The target is a bacterial DinB-like domain-containing protein.

Target sequence: MFSVARDWNPKQKRLKNIILNEDKFNETIELIQDLHSMVHSHDVYGRNIPTLEDELWEGLDKKTFVTMPTKEDVTIAWNIWHITRIEDLTVNILIADEIQEFKRQNWPARLNIEVSDTGNAMSDDEIISLSEKINMEELREYRKAVGKRTREVILKLKPDDFKKKVQKTRLNRILDEGGVLDVEDSKWLLDFWGKKNIAGLILMPITRHQVVHLNDSLKLKKKCSRLI

Starting nanobody (VHH), numbered sequentially along the chain: QVQLVESGGGMVQPGGSLRLSCAASGFTFSRYMMSWVRRAPGKGPEWVSVITPKSHDTSYADSVEGRFTISRDNAKNTLYLQMNSLKPEDTALYYCARTSSFGYLLGVDYWGQGTQVTVSS

This is the structural model for those sequences.
């Protein structure tokens, strides 16, 4: 069984310690891929052992996917949307300076949604509405597509890339393309990302942030099995 | 008048647990990011954890990740820190803080008086 303390924390600590050391570049890339593979479907890296993502999707029905068990909770749908949008924006726009995956394959229509942002400013009613409308199978496919794009970007990194600062023009692209809303409860993300270098994006939005929301989703899945 | 009042500190043995609370008043609590900051004996302030207004995102210092959990109850205007697997190096005065920054001391604009946590055998 996956354990953050056993399986994640030692690797995250090592990665943080070496990510800016160009002499450790090969180990850095292996650690990034290892951590990133844990938070995506086994298909993304061709793994033979189920990942944390695979465990979440195992036996996940639509009712559980959309349920907000208490007013202090979110939904599994929102958690997956949230982390996938953040990975797409930070990797494809901020790191790679490429078109975000969301814009490539008609994802808004496939997902059956009218929103494009990370969901930070959503009310409970908006979270429930997103969860009920979003196409569950297409969200799983969107997440796999984003994970595969990230794997490709990781493979193109060079030793001196990790210390490069996030560029203001790329942050402006995220706002202009609707990835972050121009409201306080959403736009603080631009300031947060803007204070980082590429290493910082890898250490938080691409890795640790995702394991946090996947673990929350597994707790929600268990909570909802008791309600049914 | 912004007020942040911490409670729940005390003495515990290594491996023990404590839950800190912070009662907030004088501002619209649900609109602000909130943080825990600590000051160990002879050291400067250390950021511990942050939580967004609606609890959608949290972050932790490396030294406490996996052991501490930040939470909030906006209906009660209260911030919490659940501290598990406590170590002697967690001994510090713990402050509740209001912040405009996710994961940094720089954005803190108001602090409480602090509550003492002491971890020793």
């Amino acid at each position: 069984m996956f354990s953050v303390a056993r399986d994640w924390n030692p690797k995250q600590k090592r990665l943080k310690n070496i990510i800016l050391n160009e002499d450790k570049f090969n180990e850095t890339i292996e650690l990034i891929q290892d951590l990133h593979s844990m938070v995506h479907s086994h298909d993304v890296y061709g793994r033979n052992i189920p990942t944390l993502e695979d465990e979440l999707w195992e036996g996940l029905d639509k009712k559980t996917f959309v349920t907000m068990p208490t007013k202090e909770d979110v939904t599994i749908a929102w958690n997956i949307w949230h982390i996938t949008r953040i990975e797409d924006l930070t990797v494809n726009i901020l790191i790679a300076d490429e078109i975000q995956e969301f814009k490539r394959q008609n994802w808004p229509a496939r997902l059956n949604i009218e929103v494009s942002d990370t969901g930070n400013a959503m009310s409970d009613d908006e979270i429930i509405s997103l969860s009920e409308k979003i196409n569950m199978e297409e969200l799983r496919e969107y997440r796999k597509a984003v994970g595969k794009r990230t794997r490709e970007v990781i493979l193109k990194l060079k030793p001196d890339d990790f210390k490069k600062k996030v560029q203001k023009t790329r942050l402006n692209r995220i706002l202009d393309e609707g990835g972050v809303l121009d409201v306080e409860d959403s736009k603080w993300l631009l300031d947060f990302w803007g204070k980082k270098n590429i290493a910082g994006l890898i250490l938080m939005p691409i890795t640790r942030h995702q394991v946090v929301h996947l673990n929350d989703s597994l707790k929600l899945k268990k909570k909802c099995s008791r309600l049914i | 008048q912004v007020q942040l009042v911490e409670s729940g500190g005390g003495m515990v043995q290594p491996g023990g647990s404590l839950r800190l609370s912070c009662a907030a008043s004088g501002f619209t609590f649900s609109r602000y990011m909130m943080s825990w900051v600590r000051r160990a004996p002879g050291k400067g302030p250390e950021w511990v954890s942050v939580i967004t207004p609606k609890s959608h995102d949290t972050s932790y210092a490396d030294s406490v990740e996996g052991r501490f959990t930040i939470s909030r109850d906006n209906a009660k205007n209260t911030l919490y820190l659940q501290m598990n697997s406590l170590k002697p190096e967690d001994t510090a005065l713990y402050y509740c803080a209001r912040t405009s920054s996710f994961g940094y001391l720089l954005g803190v604009d108001y602090w409480g008086q602090g509550t003492q946590v002491t971890v020793s055998s």

All structures and effects on binding described here were computed from models of the complex, not measured.

## Round 1: Ser59Thr/Phe102Tyr

Ser59Thr added a methyl group in the nanobody's CDR2, and Phe102Tyr a hydroxyl in CDR3. The starting design could not be placed reliably on the target, so the original contacts were unknown. The pair was predicted to impair binding. The variant's placement was also uncertain, leaving the loss unexplained, and the starting design remained the parent.

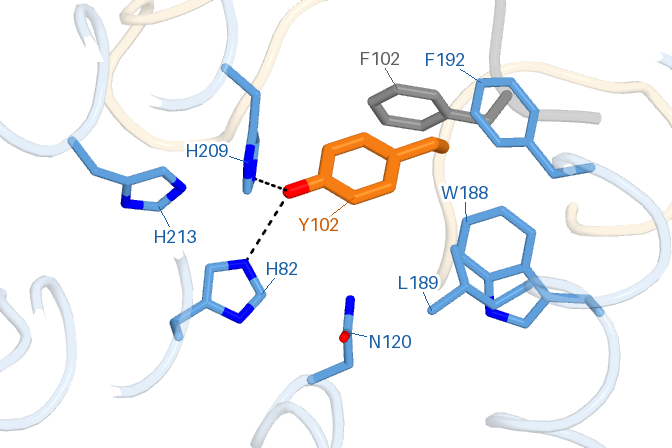
Phe102Tyr, with the old side chain gray, the new one orange and target residues blue, including Trp188 and Phe192. Dashes in these pictures mark polar contacts in a single prediction; the discussion ignores those that don't recur across predictions.

## Round 2: Leu106Asp

Leu106Asp replaced a hydrophobic CDR3 residue, its contacts unknown, with a short acidic one. The modelled interaction got stronger, and this variant became the parent. The complex now had a well-defined arrangement, with a salt bridge from Asp106 to target Lys195 that probably helped anchor the loop.

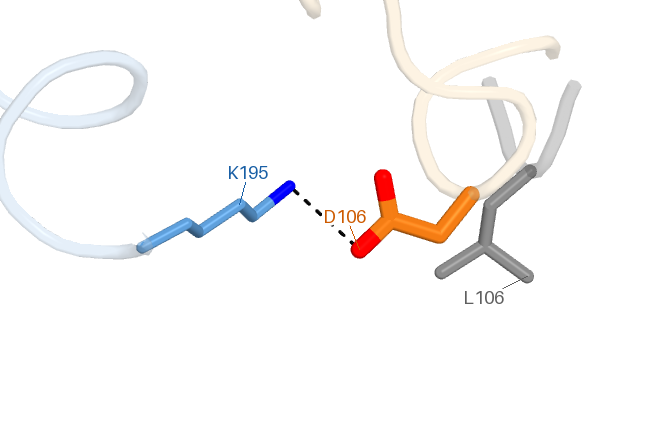
Leu106Asp beside target Lys195.

## Round 3: Thr52Lys/Tyr104Met

Thr52Lys/Tyr104Met changed a CDR2 threonine that rested against target Trp188 and a CDR3 tyrosine that lay against target Lys195. A large predicted loss followed, and the parent was kept. No dependable contacts emerged. A long, charged lysine may have fitted poorly beside the tryptophan, or the ring at 104 may have been missed.

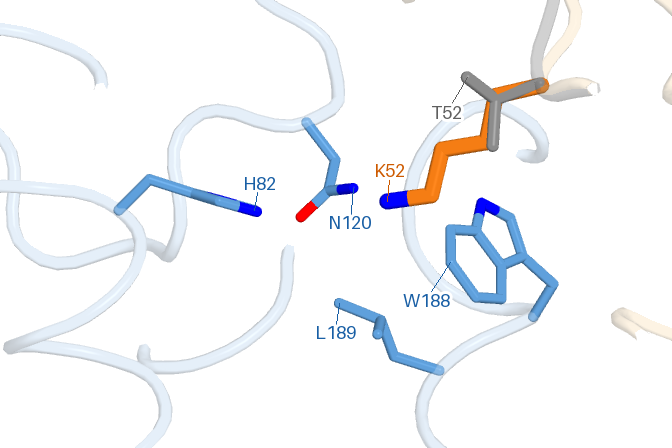
Thr52Lys overlaid on the parent's pose, near target His82, Asn120 and Trp188.

## Round 4: Ser100Tyr/Ser101Lys

Ser100Tyr/Ser101Lys enlarged two CDR3 serines. Ser100 only grazed target Trp188 and Asp191, whereas Ser101 hydrogen-bonded to target Asp191 and Lys195. The mutations were expected to reduce affinity sharply and were dropped. The nanobody's position became uncertain, possibly through crowding or lost hydrogen bonds, though neither mutation could be blamed alone.

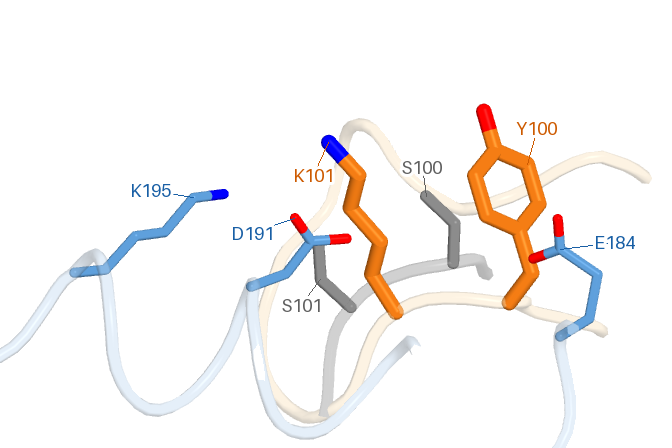
Ser100Tyr/Ser101Lys with target Glu184, Asp191 and Lys195.

## Round 5: Ser101Asp

Ser101Asp put a carboxylate in place of the hydroxyl that linked target Asp191 and Lys195. This was predicted to diminish binding greatly, so serine stayed. The model gave no trustworthy placement. Although aspartate could pair with the lysine, it would also face the target's acid, which suggested that a small, neutral residue better suited this spot between opposite charges.

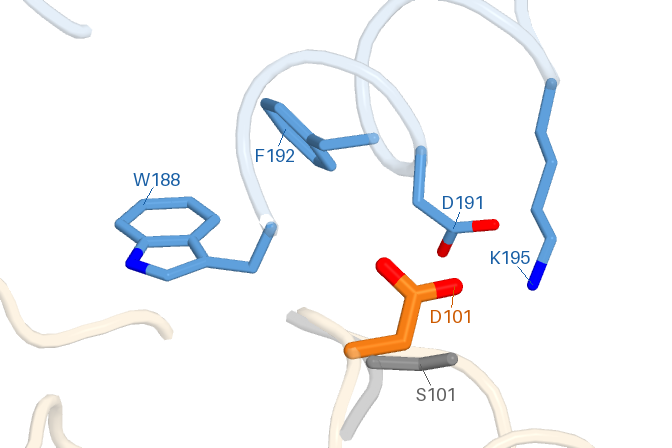
Ser101Asp overlaid on the parent's pose, near target Asp191 and Lys195.

## Round 6: Phe102Trp/Tyr104His

Phe102Trp/Tyr104His exchanged two CDR3 rings: Phe102 nestled against target Trp188 and Phe192, and Tyr104 against target Lys195. The modelled interaction weakened, and neither mutation was kept. New contacts could not be assigned. Tryptophan may have been too bulky for the aromatic patch, or histidine too small and polar to replace tyrosine.

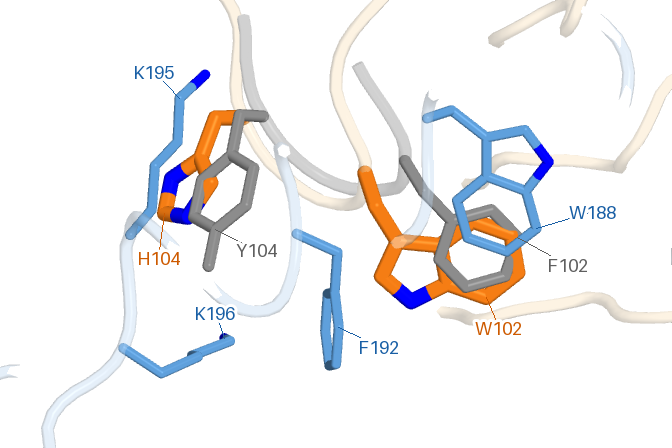
Phe102Trp/Tyr104His with target Trp188, Phe192, Lys195 and Lys196.

## Round 7: Asp106Arg

Asp106Arg reversed the charge of the CDR3 residue paired with target Lys195. The result was a predicted loss, and the parent stood. The variant had no reliable docking geometry. Arginine presumably turned attraction into repulsion, supporting the idea that negative charge mattered here.

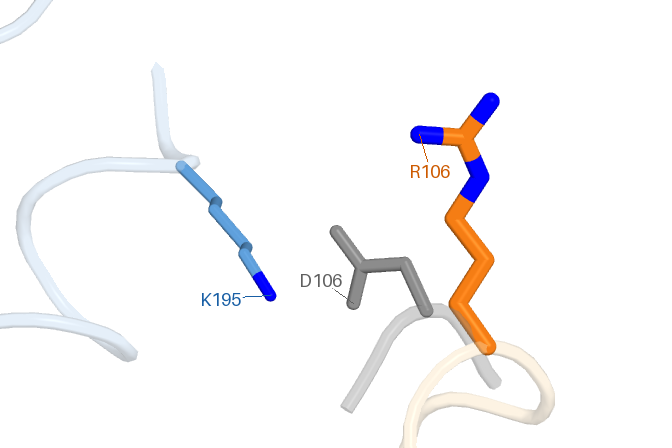
Asp106Arg beside target Lys195.

## Round 8: Phe102Leu

Phe102Leu removed the CDR3 ring that met target Trp188 and Phe192 while keeping the position hydrophobic. It was predicted to impair binding severely and was discarded. The complex was no longer well defined. Hydrophobicity alone seemed insufficient: phenylalanine's size and flat face probably matched the target's rings. The earlier tyrosine and tryptophan variants fitted this reading, although each carried a second mutation.

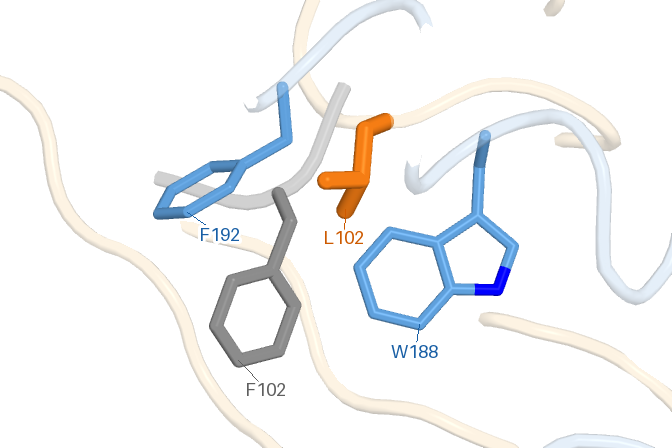
Phe102Leu with target Trp188 and Phe192.

## Round 9: His56Met/Asp57Ser

His56Met/Asp57Ser altered neighbors in CDR2. His56 leaned on target Trp78, while Asp57 hydrogen-bonded to target His82, Asn120, His209 and His213. The modelled interaction became much weaker, leaving the parent in place. The variant's contacts were unresolved. Serine probably could not sustain the network built around the carboxylate, but the methionine may also have contributed.

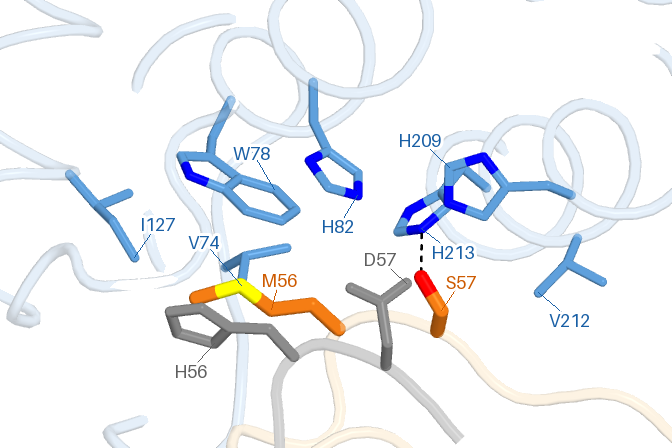
His56Met/Asp57Ser with target residues including Trp78, His82, His209 and His213.

## Round 10: Gly103Glu/Tyr104Phe

In CDR3, Gly103Glu added an acid where glycine had made no consistent target contact, and Tyr104Phe removed the hydroxyl from the ring beside target Lys195. Together they were expected to enhance affinity, and both entered the parent.

Glu103 lay against target Phe192 and formed a salt bridge with target Lys196. Phe104 retained the contact with target Lys195 and also reached Phe192. The added charge pair and broader packing were both plausible causes, but neither mutation was tried alone.

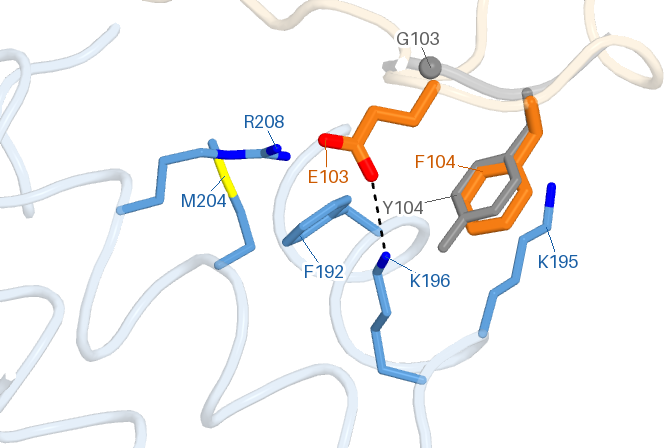
Gly103Glu/Tyr104Phe with target residues including Phe192, Lys195 and Lys196.

## Round 11: Arg31Asp

Arg31Asp reversed a charge in CDR1, where arginine only brushed target Asp185. It was predicted to boost binding and was carried forward. Asp31 itself had no persistent target contact. Elsewhere, nanobody Pro53 came to rest on target Asp185, and nanobody Asp73 was no longer close to the like-charged target Glu72. The benefit may therefore have come from a small repositioning, since contacts at 31 did not explain it.

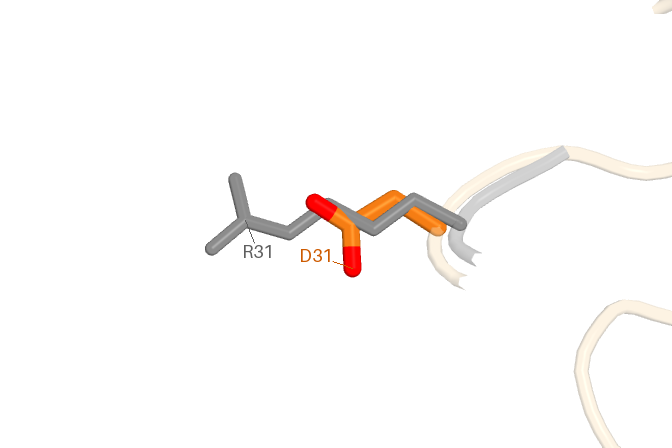
Arg31Asp, with no target residue near enough to be drawn.

## Round 12: Lys54Asn/Asp106Trp

Lys54Asn/Asp106Trp neutralized two charges. Lys54 in CDR2 lay against target Met122 and formed a salt bridge with target Asp185, while Asp106 in CDR3 paired with target Lys195. The predicted loss was large, and the parent was retained. The variant could not be positioned with confidence, plausibly because neither replacement could form a salt bridge.

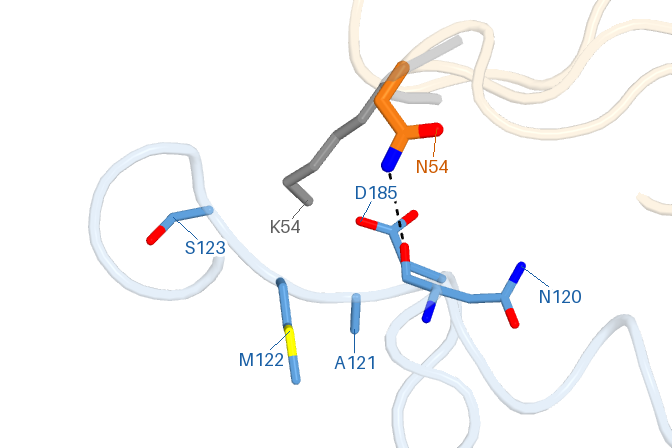
Lys54Asn with target residues including Met122 and Asp185.

## Round 13: Ser101Tyr

Ser101Tyr placed a large ring at a CDR3 serine that, in the current parent, touched target Asp191 and Lys195 only lightly. The mutation was expected to reduce affinity and was not adopted. Tyr101 pressed against both residues, and nanobody Glu65 gained a salt bridge to target Arg208. These added contacts did not explain the loss, although it fitted a preference for a small residue at 101.

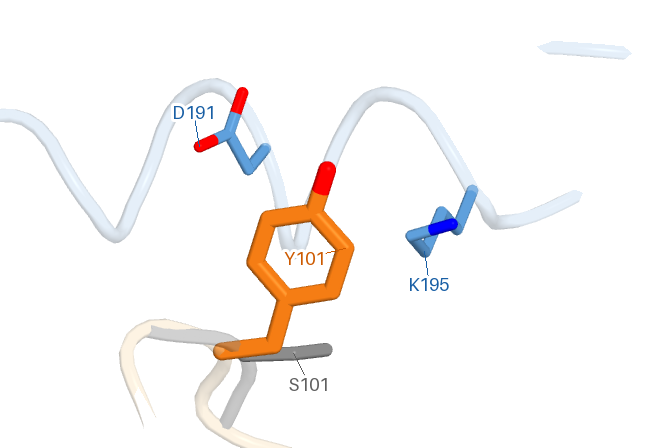
Ser101Tyr with target Asp191 and Lys195.

## Round 14: His56Phe

His56Phe substituted a nonpolar ring for the CDR2 histidine, which contacted target Trp78 and now also hydrogen-bonded to the backbone of target Asn120. The change was predicted to diminish binding, so histidine stayed.

Phe56 touched target Val74, Trp78, Asn120 and Ile127, and its backbone hydrogen-bonded to target His213. Target Arg208 switched salt-bridge partners from nanobody Asp62 to Glu65. The wider packing apparently did not compensate for losing histidine's polar contact.

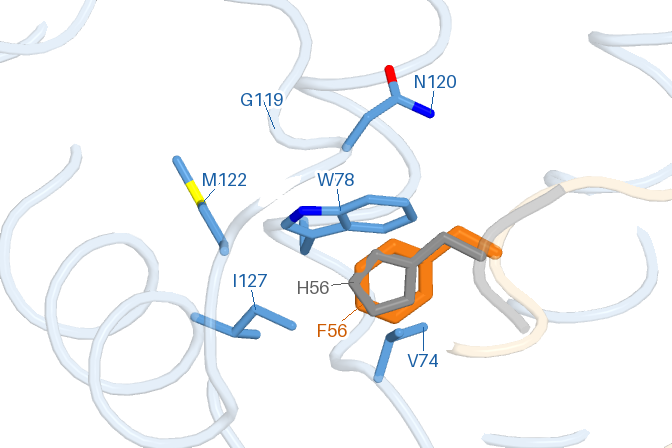
His56Phe with target residues including Val74, Trp78, Asn120 and Ile127.

## Round 15: Lys54Ser

Lys54Ser shortened the CDR2 side chain that reached target Met122 and Asp185. The modelled interaction got far weaker, and the mutation was rejected. Ser54 hydrogen-bonded to Asp185, but the salt bridge and Met122 contact were gone, and nanobody Asp62 stopped packing against target Lys16. Lysine's length and charge probably both mattered, consistent with the earlier variant containing asparagine.

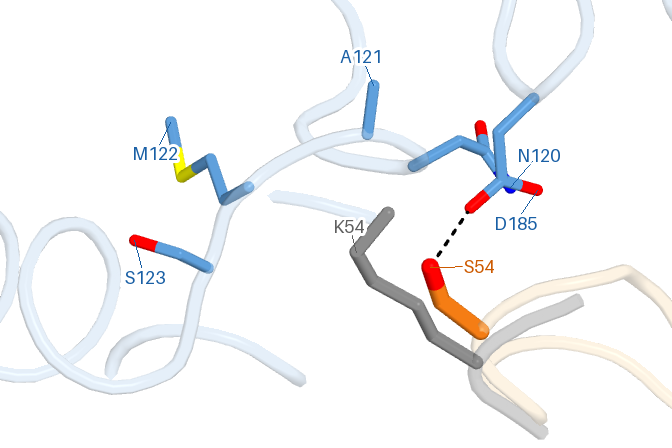
Lys54Ser with target residues including Met122 and Asp185.

## What this target wants

The best design was the round 11 variant, carrying Arg31Asp/Gly103Glu/Tyr104Phe/Leu106Asp. It had a confidently modelled interface and a large predicted gain over the start.

Final sequence: QVQLVESGGGMVQPGGSLRLSCAASGFTFSDYMMSWVRRAPGKGPEWVSVITPKSHDTSYADSVEGRFTISRDNAKNTLYLQMNSLKPEDTALYYCARTSSFEFLDGVDYWGQGTQVTVSS

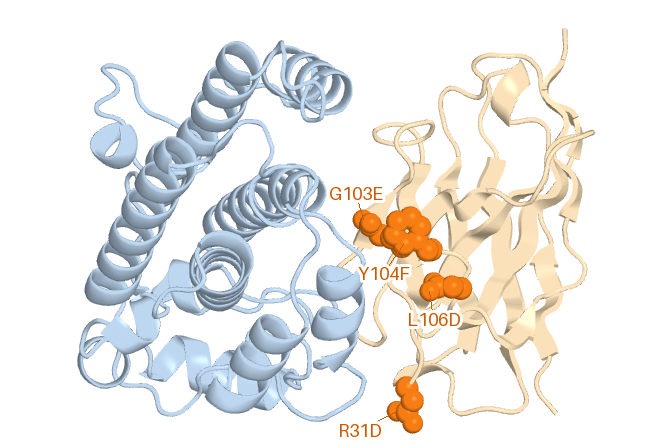
The whole final complex, with the target pale blue, the nanobody pale orange and side chains that differ from the start as orange spheres.

In CDR3, the predictions favored aromatic rings interspersed with acids. Phe102 covered target Trp188 and Phe192, Phe104 rested on target Lys195, and Glu103 and Asp106 paired with target Lys196 and Lys195, respectively. Single mutations directly supported phenylalanine at 102 and an acid at 106, whereas Glu103 and Phe104 were supported only together.

In CDR2, they favored a long, positive residue at 54 for target Met122 and Asp185, a hydrogen-bonding ring at 56 for target Trp78 and Asn120, and probably a carboxylate at 57 for the target's histidine cluster. Nanobody Met33 and Thr52 added packing against target Trp188, Pro53 met target Asp185, and framework Asp62 paired with target Lys16 and Arg208, although none of these four was varied alone. At 31, aspartate was preferred to arginine despite making no steady contact.

The predictions argued against enlarging or charging Ser101, replacing the ring of Phe102, shortening Lys54, making His56 nonpolar or removing the acid at 106. Matching shape and polarity appeared to count for more than simply touching more of the target.